Replacements in a helical minibinder against a Shewanella DUF4143 domain-containing protein

Target sequence: MDKWSFLATVLEDDGRISEAIATGAAWEIWMQVELMIACRRLGWSVARELPYPAPLERKRLDMMFSDGREKVALELKVESAQTSGDALMAKVEDDRHKLALYPQSPGLSRWLLVLGYSWPVRCAMEDLERQQPERVILRIRGGIAAMLWEI

Starting binder, 72 residues: DEEREEREDLFYRVLKIIRRFLYRILERLIERVRRSLGGEEAAREILRLQARFSRVLDRVRRVLRRIIVDNA

Predicted starting complex, target first:
Amino acid sequence: MDKWSFLATVLEDDGRISEAIATGAAWEIWMQVELMIACRRLGWSVARELPYPAPLERKRLDMMFSDGREKVALELKVESAQTSGDALMAKVEDDRHKLALYPQSPGLSRWLLVLGYSWPVRCAMEDLERQQPERVILRIRGGIAAMLWEI
Amino acid sequence: DEEREEREDLFYRVLKIIRRFLYRILERLIERVRRSLGGEEAAREILRLQARFSRVLDRVRRVLRRIIVDNA
Repeated sequence: MDKWSFLATVLEDDGRISEAIATGAAWEIWMQVELMIACRRLGWSVARELPYPAPLERKRLDMMFSDGREKVALELKVESAQTSGDALMAKVEDDRHKLALYPQSPGLSRWLLVLGYSWPVRCAMEDLERQQPERVILRIRGGIAAMLWEI
Repeated sequence: DEEREEREDLFYRVLKIIRRFLYRILERLIERVRRSLGGEEAAREILRLQARFSRVLDRVRRVLRRIIVDNA
């Protein structure tokens, strides 16, 4: 599964993402659903809200998807009116630590996807890409910044 | 290798200065929009302003990288 192709899929309808942001509502679950639909259209299997393996079974993984050969465990975080700027980036760090607890196995990748739109968040993403270019990729379209961080 | 890393460091230092300058301008425009528009209309215009500034920064980044990193 190609990271750049995945980001292109995420940002395919940046206009709809902008509309969701403009409502002022929490839109993270909506984005999970949009991604499920997009991935299924491409022939990928997708599941939401899977428990982490024991002993962490109380934790939930946002999404698991597969193209039939490899799997991706995905955590998603989005910038919203309720959680923006530095507050968002703090929660992103929390999610990074959480996803690092998901057990590694052959054919499994662990991706943290972050969607943002504010200048401070864009700058933080650019700085992370600079600091860890082998793990972080960043794509911006229509003012929506999508960062993919392989954990 | 060492020379390229030094050029990358310079590139990022210059880029951060420009990002700070652009943010000052953008922040003033955002504040003006919030005073003159309400609710969802303001949110949409702010998103449009940020997208516009993002495109400007992308152009600046490409030019700076060419000058500082690639062309040295």

The binder laid two helices across a site formed by target helices and loops. Target W119 sat in the middle, surrounded by binder R19, L22, Y23 and L26 from the first helix and Q50, F53 and L57 from the second. On one side, binder E40, A43, R44 and L47 met a patch around target A22. On the other, target R122, E126, D127 and R130 formed salt bridges with the binder. All structures and effects on binding described here were computed, not measured.

Variant 1. Once R19->F, Y23->W and L57->W were introduced, the predicted interaction weakened sharply, and the complex could not be modelled reliably. All three original binder residues had touched target W119, and R19 had also formed salt bridges with target E126 and D127. Losing that charge or crowding the tryptophan with larger rings could each have been responsible. The starting design remained the current lead.

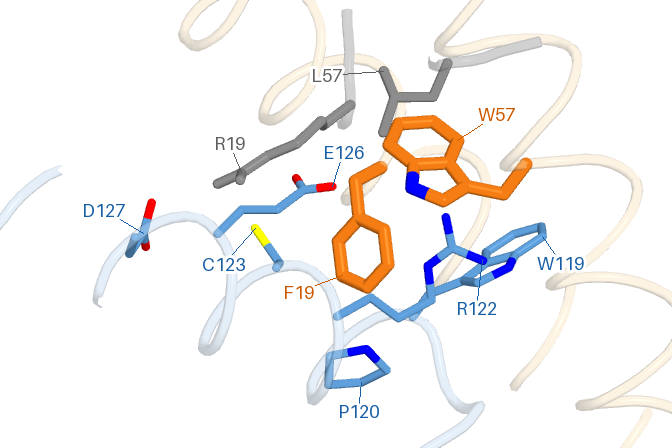
R19->F and L57->W near target W119, R122, E126 and D127, with old side chains gray, new ones orange and target residues blue. These views use one predicted model apiece and draw its polar contacts as dashes; the discussion ignores those that don't recur across predictions.

Variant 2. With I46->V, S54->G and L57->G, predicted binding came out weaker than for the current lead. Binder position 46 made no consistent contact either way. S54 had hydrogen-bonded to target R122 and L57 had rested against target W119 and R122, whereas the glycines only grazed the surface. Binder D9 also lost its salt bridge to target R130, and D58 drew near the similarly charged target E126. No single replacement could be blamed.

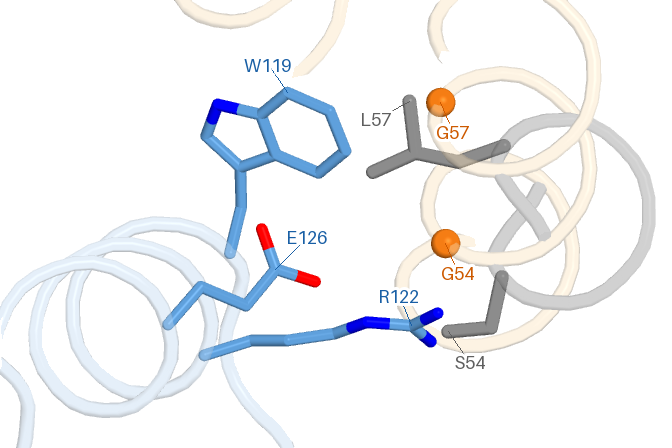
S54->G and L57->G beside target W119, R122 and E126.

Variant 3. It seemed from the prediction that L26->M, L47->V and Q50->M left affinity far lower, with no dependable placement of the binder. Binder L26 had touched target W119, and L47 had covered target S18, I21, A22 and Y117. Valine has less reach than leucine, and methionine cannot reproduce the hydrogen bond from binder Q50 to the target W119 backbone, so several causes were plausible.

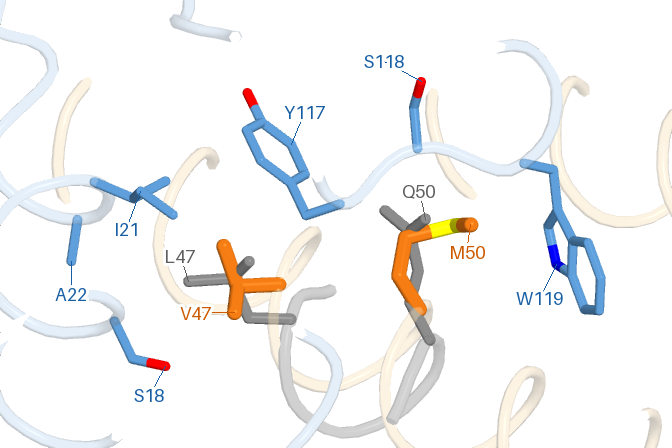
L47->V and Q50->M with target S18, I21, A22, Y117 and W119.

Variant 4. Against the current lead, Q50->D was predicted to make a much poorer binder, whose position on the target became uncertain. Aspartate is shorter than glutamine, carries a negative charge and cannot donate a hydrogen bond through its side chain. It was probably a poor substitute for the neutral amide that had reached the backbone of target W119.

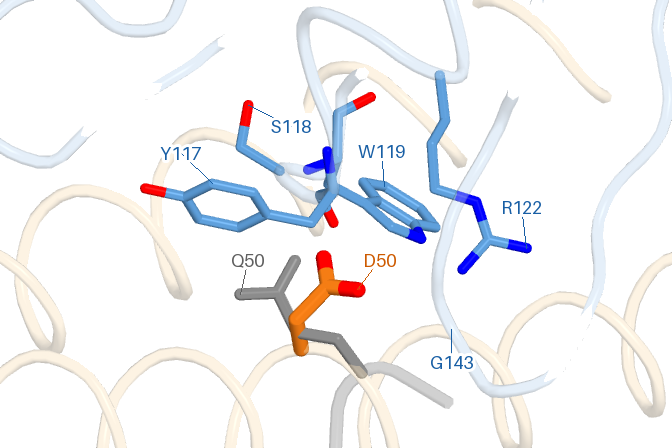
Q50->D next to target Y117, S118 and W119.

Variant 5. Once D58->N was introduced, the modelled interaction strengthened. The salt bridge from binder position 58 to target R122 became a hydrogen bond, and binder R61 gained a salt bridge to target E129. Exposed salt bridges often contribute little, and a neutral amide may have better suited a surface with acidic residues nearby. This variant became the current lead, and N58 was carried forward.

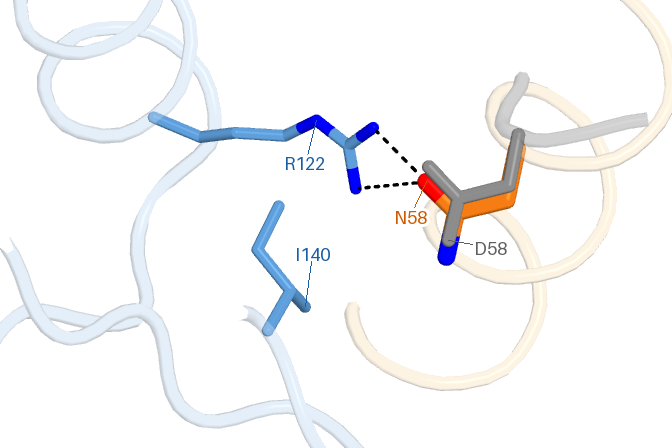
D58->N with target R122 and I140.

Variant 6. With R44->E, Q50->N and S54->D, computed binding came out far weaker than for the current lead, and no reliable complex emerged. Binder R44 had paired with target E19, so glutamate risked turning attraction into repulsion. The other replacements altered the binder's hydrogen-bond partners for the target W119 backbone and target R122. Their separate costs could not be read from this combination.

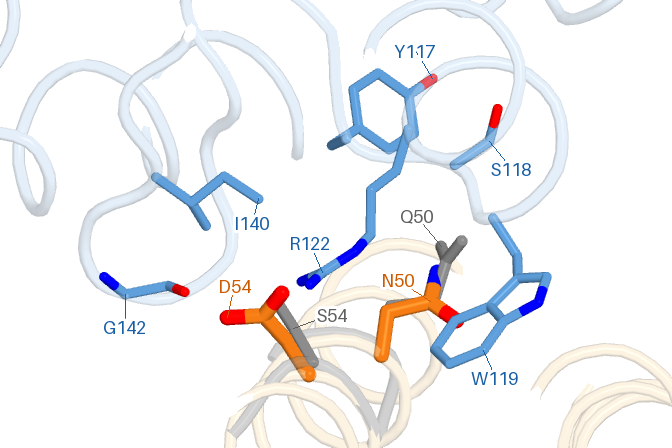
S54->D and Q50->N laid onto the earlier design's pose, near target Y117, W119 and R122.

Variant 7. Y23->R, Q50->N and N58->R appeared to leave predicted affinity much lower, and the binder's placement was unresolved. Binder Y23 had laid its ring against target W119 and P120, a nonpolar surface with little to offer a charge. Arginine at binder position 58 would have faced another positive residue, target R122. As in the previous variant, the shortened amide at position 50 was also a suspect.

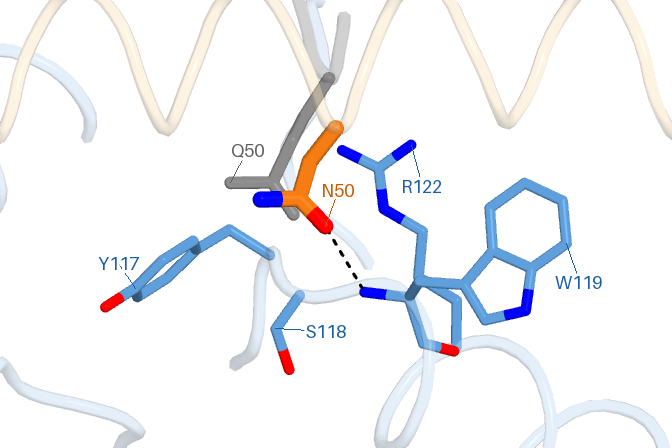
Q50->N with target Y117, S118, W119 and R122.

Variant 8. Relative to the current lead, Q50->N alone was predicted to give a far poorer binder. The asparagine still hydrogen-bonded to the target W119 backbone and also touched target Y117. However, binder E40 lost target A22, binder L57 lost target R122, and binder R61 lost its salt bridge to target E129 while approaching R122. A shorter side chain may have kept the bond only by shifting the helix, which would make glutamine's length as important as its amide.

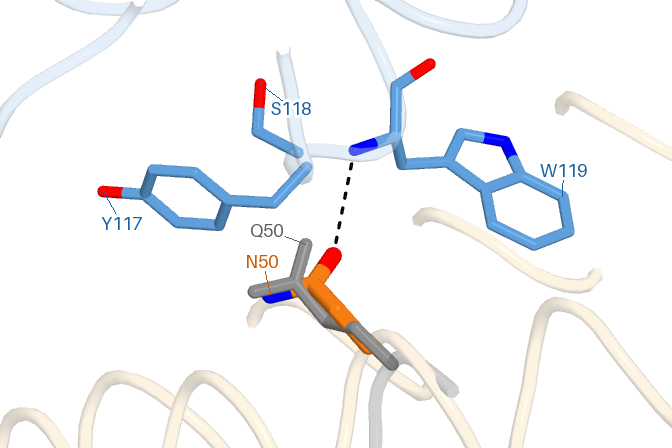
Q50->N beside target Y117, S118 and W119.

Variant 9. Once E5->S, Y12->E and L26->M were introduced, the predicted interaction weakened greatly, leaving no trustworthy model of the complex. In the current lead, binder E5 formed a salt bridge with target R130 and binder Y12 leaned against the same arginine. Glutamate at position 12 might have paired with it but offered no ring. With the L26 contact to target W119 also altered, the cause stayed open.

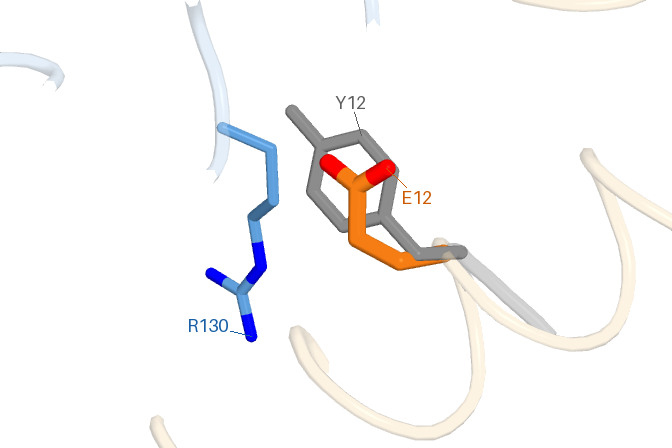
Y12->E laid onto the earlier design's pose, next to target R130.

Variant 10. With L47->M, modelled binding came out weaker than for the current lead. The binder's methionine still reached target S18, I21 and Y117, but no longer A22. Both side chains are hydrophobic, so the difference probably lay in shape, with branched leucine filling this patch better than a flexible, unbranched chain.

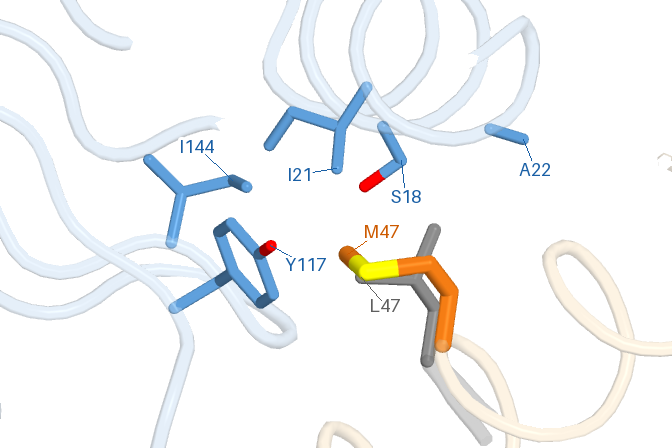
L47->M against target S18, I21, A22 and Y117.

Variant 11. The prediction suggested that L57->E left affinity far lower, and it did not settle on a convincing arrangement. Binder L57 had contacted target W119 and R122. Although glutamate could in principle have paired with that arginine, it would also have placed a charge beside the tryptophan ring and near target E126. That likely outweighed any attraction.

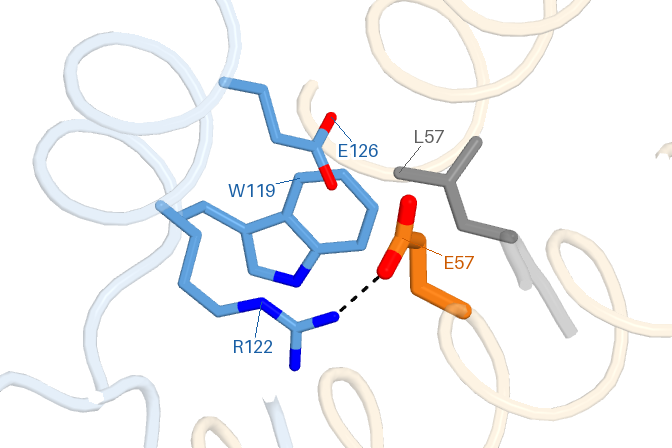
L57->E among target W119, R122 and E126.

Variant 12. Against the current lead, L26->K, E40->D and F53->K were predicted to yield a much poorer binder, with no well-defined position on the target. Binder L26 and F53 had both lined target W119, and lysines would have brought charges into that nonpolar enclosure. Binder E40, which touched target A22, was shortened at the same time, so the lysines could not be singled out.

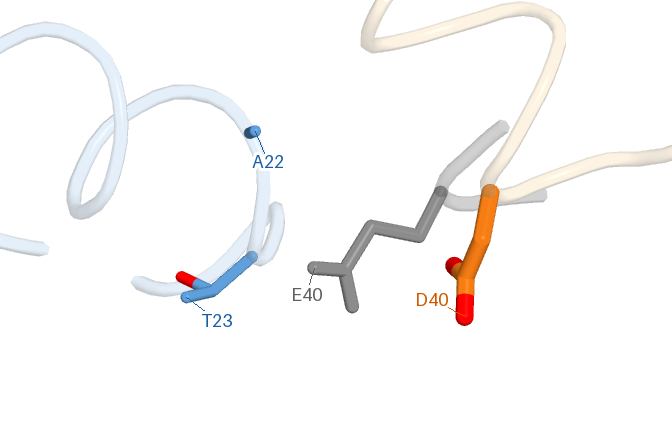
E40->D laid onto the earlier design's pose, near target A22 and T23.

Variant 13. Once E5->Y, E8->L and R19->N were introduced, the computed interaction weakened markedly, and the binding arrangement became doubtful. Binder E5 had paired with target R130, which binder E8 only brushed. Binder R19 had a backbone hydrogen bond with target W119, touched C123 and bridged to E126 and D127. Asparagine lacks the reach and charge for those salt bridges, making it a plausible but untested cause.

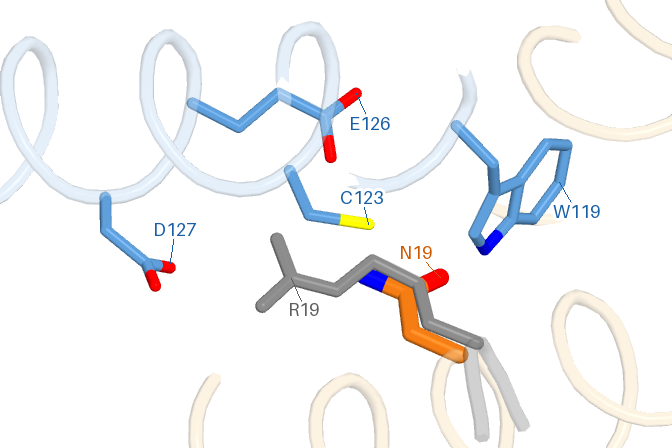
R19->N laid onto the earlier design's pose, with target W119, C123, E126 and D127.

Variant 14. With E40->D alone, predicted binding came out far weaker than for the current lead. Binder E40 had touched target A22 despite lying near the negative target E19, while aspartate kept no stable contact. Farther away, binder R19 lost its backbone hydrogen bond with target W119, and binder Y23 lost target P120. The extra methylene may have helped seat the binder, though these contacts did not fully explain so large an effect.

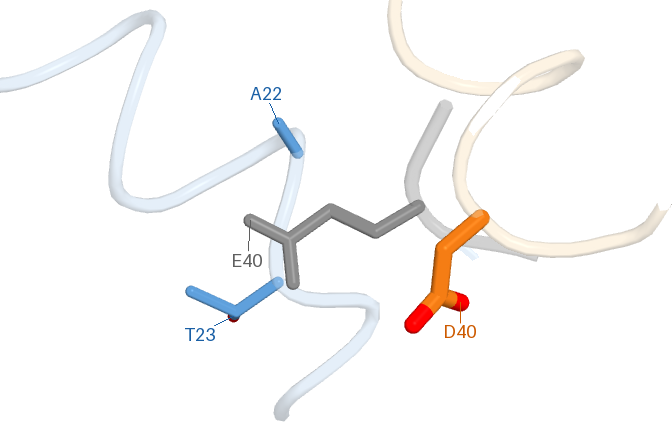
E40->D beside target A22 and T23.

Variant 15. It seemed that E5->V, E8->R and L26->K left modelled affinity much lower, and no credible complex was obtained. Valine removed the binder's E5 salt bridge to target R130, and arginine at position 8 put a like charge near that residue. Lysine again replaced a leucine touching target W119. Any of these could have contributed.

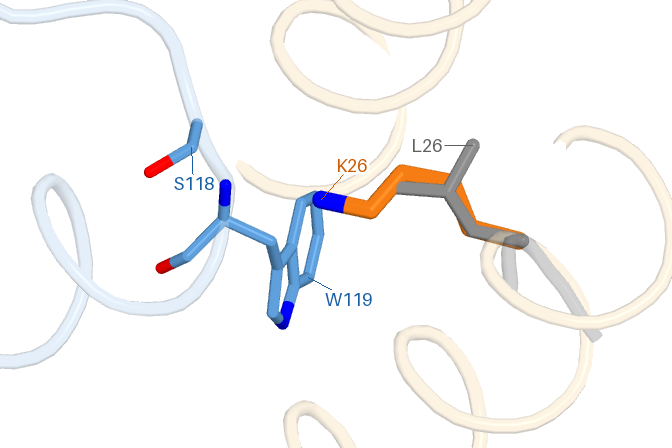
L26->K laid onto the earlier design's pose, near target S118 and W119.

Variant 16. Against the current lead, Y23->F, A43->Q and L57->G were predicted to make a far better binder. Binder A43 had touched only target A22, whereas glutamine also reached G24 and hydrogen-bonded to the I21 backbone and Y117. Binder F23 kept target W119 and P120 and added C123, while G57 scarcely met W119. Binder L26, E40 and Q50 gained contacts with target P120, T23 and S118, respectively. These gains apparently outweighed the loss of binder D9's bridge to target R130, and of binder R19's bridge to target D127 and backbone bond with W119. The new hydrogen bonds were an appealing explanation, but no replacement was tested alone, and G57 had also appeared in the weaker variant 2. All three were carried forward in the new current lead.

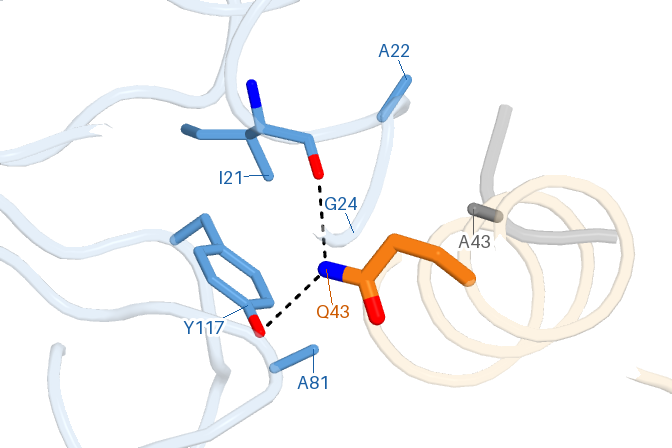
A43->Q with target I21, A22, G24, A81 and Y117.

Variant 17. Once Y12->D, L22->F and R44->Y were introduced, the predicted interaction weakened substantially. Binder D12 hardly reached target R130, where the tyrosine had rested. Binder F22 and Y44 kept their predecessors' contacts with target W119 and A22, respectively. Yet binder R19 lost W119, L26 moved from target P120 to W119, and E40 lost target T23. The larger rings may have disturbed the fit, but their effect could not be separated from losing Y12.

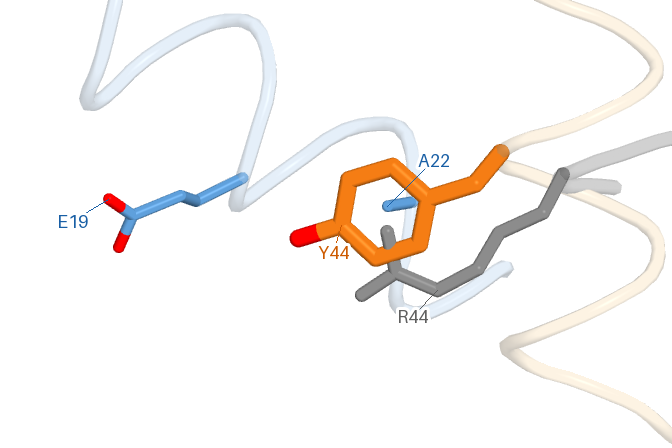
R44->Y next to target E19 and A22.

Variant 18. With Q43->H, F53->I and S54->Y, computed binding came out far weaker than for the current lead. Binder H43 still touched target A22 and G24 but lacked the hydrogen bonds to I21 and Y117. Binder I53 stayed against target W119, and Y54 lay against W119 and R122 without serine's hydrogen bond to the arginine. Binder R19 regained its bridge to target D127. The lost hydrogen bonds offered a likely explanation, without identifying which replacement mattered most.

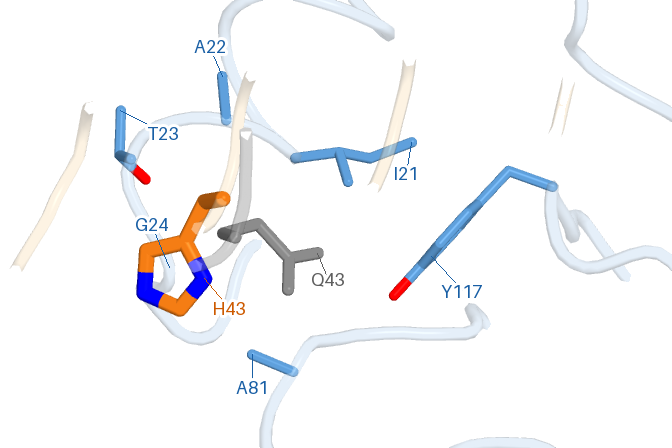
Q43->H with target I21, A22, G24 and Y117.

The best design overall was variant 16, which carried Y23->F, A43->Q, L57->G and D58->N. It was predicted to bind far better than the starting design, and its interface was modelled with confidence.

Final binder: DEEREEREDLFYRVLKIIRRFLFRILERLIERVRRSLGGEEAQREILRLQARFSRVGNRVRRVLRRIIVDNA

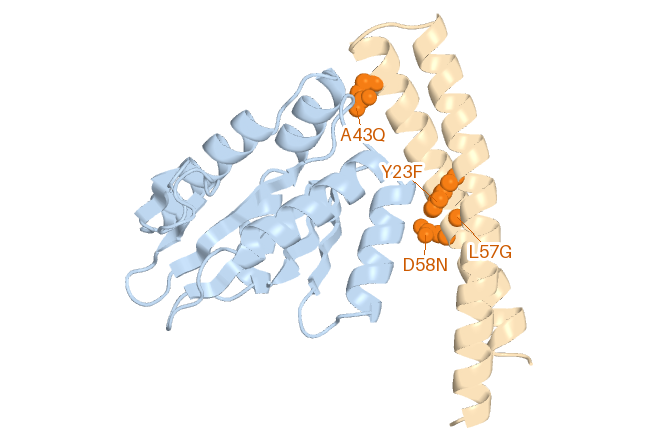
The whole final complex, with the target pale blue, the binder pale orange and side chains that differ from the start shown as orange spheres.

The predictions favored a largely nonpolar enclosure for target W119 and P120, supplied by binder L22, F23, L26 and F53. Beside it, binder R19 combined a long contact surface with a positive charge for target E126, S54 offered a small hydroxyl to target R122, and Y12 rested against target R130. Support for these positions came from the modelled contacts and from combined replacements, so their individual importance remained uncertain.

Around target I21, A22, T23 and Y117, the predictions favored side chains of the right reach and shape. The clearest evidence came from single replacements: glutamine at binder position 50 for the target W119 backbone, branched leucine at 47, and glutamate over aspartate at 40. Glutamine at 43 added hydrogen bonds in the best combination. Neutral asparagine was preferred to aspartate at 58, although it was not among the final design's contacts.

The predictions argued against shortening binder Q50 or E40, exchanging L47 for methionine, and placing an acid at position 57, where glycine was tolerated in the best design. More tentatively, they discouraged new charges or bulkier rings around target W119, and replacements that gave up the hydrogen bonds of binder Q43 and S54.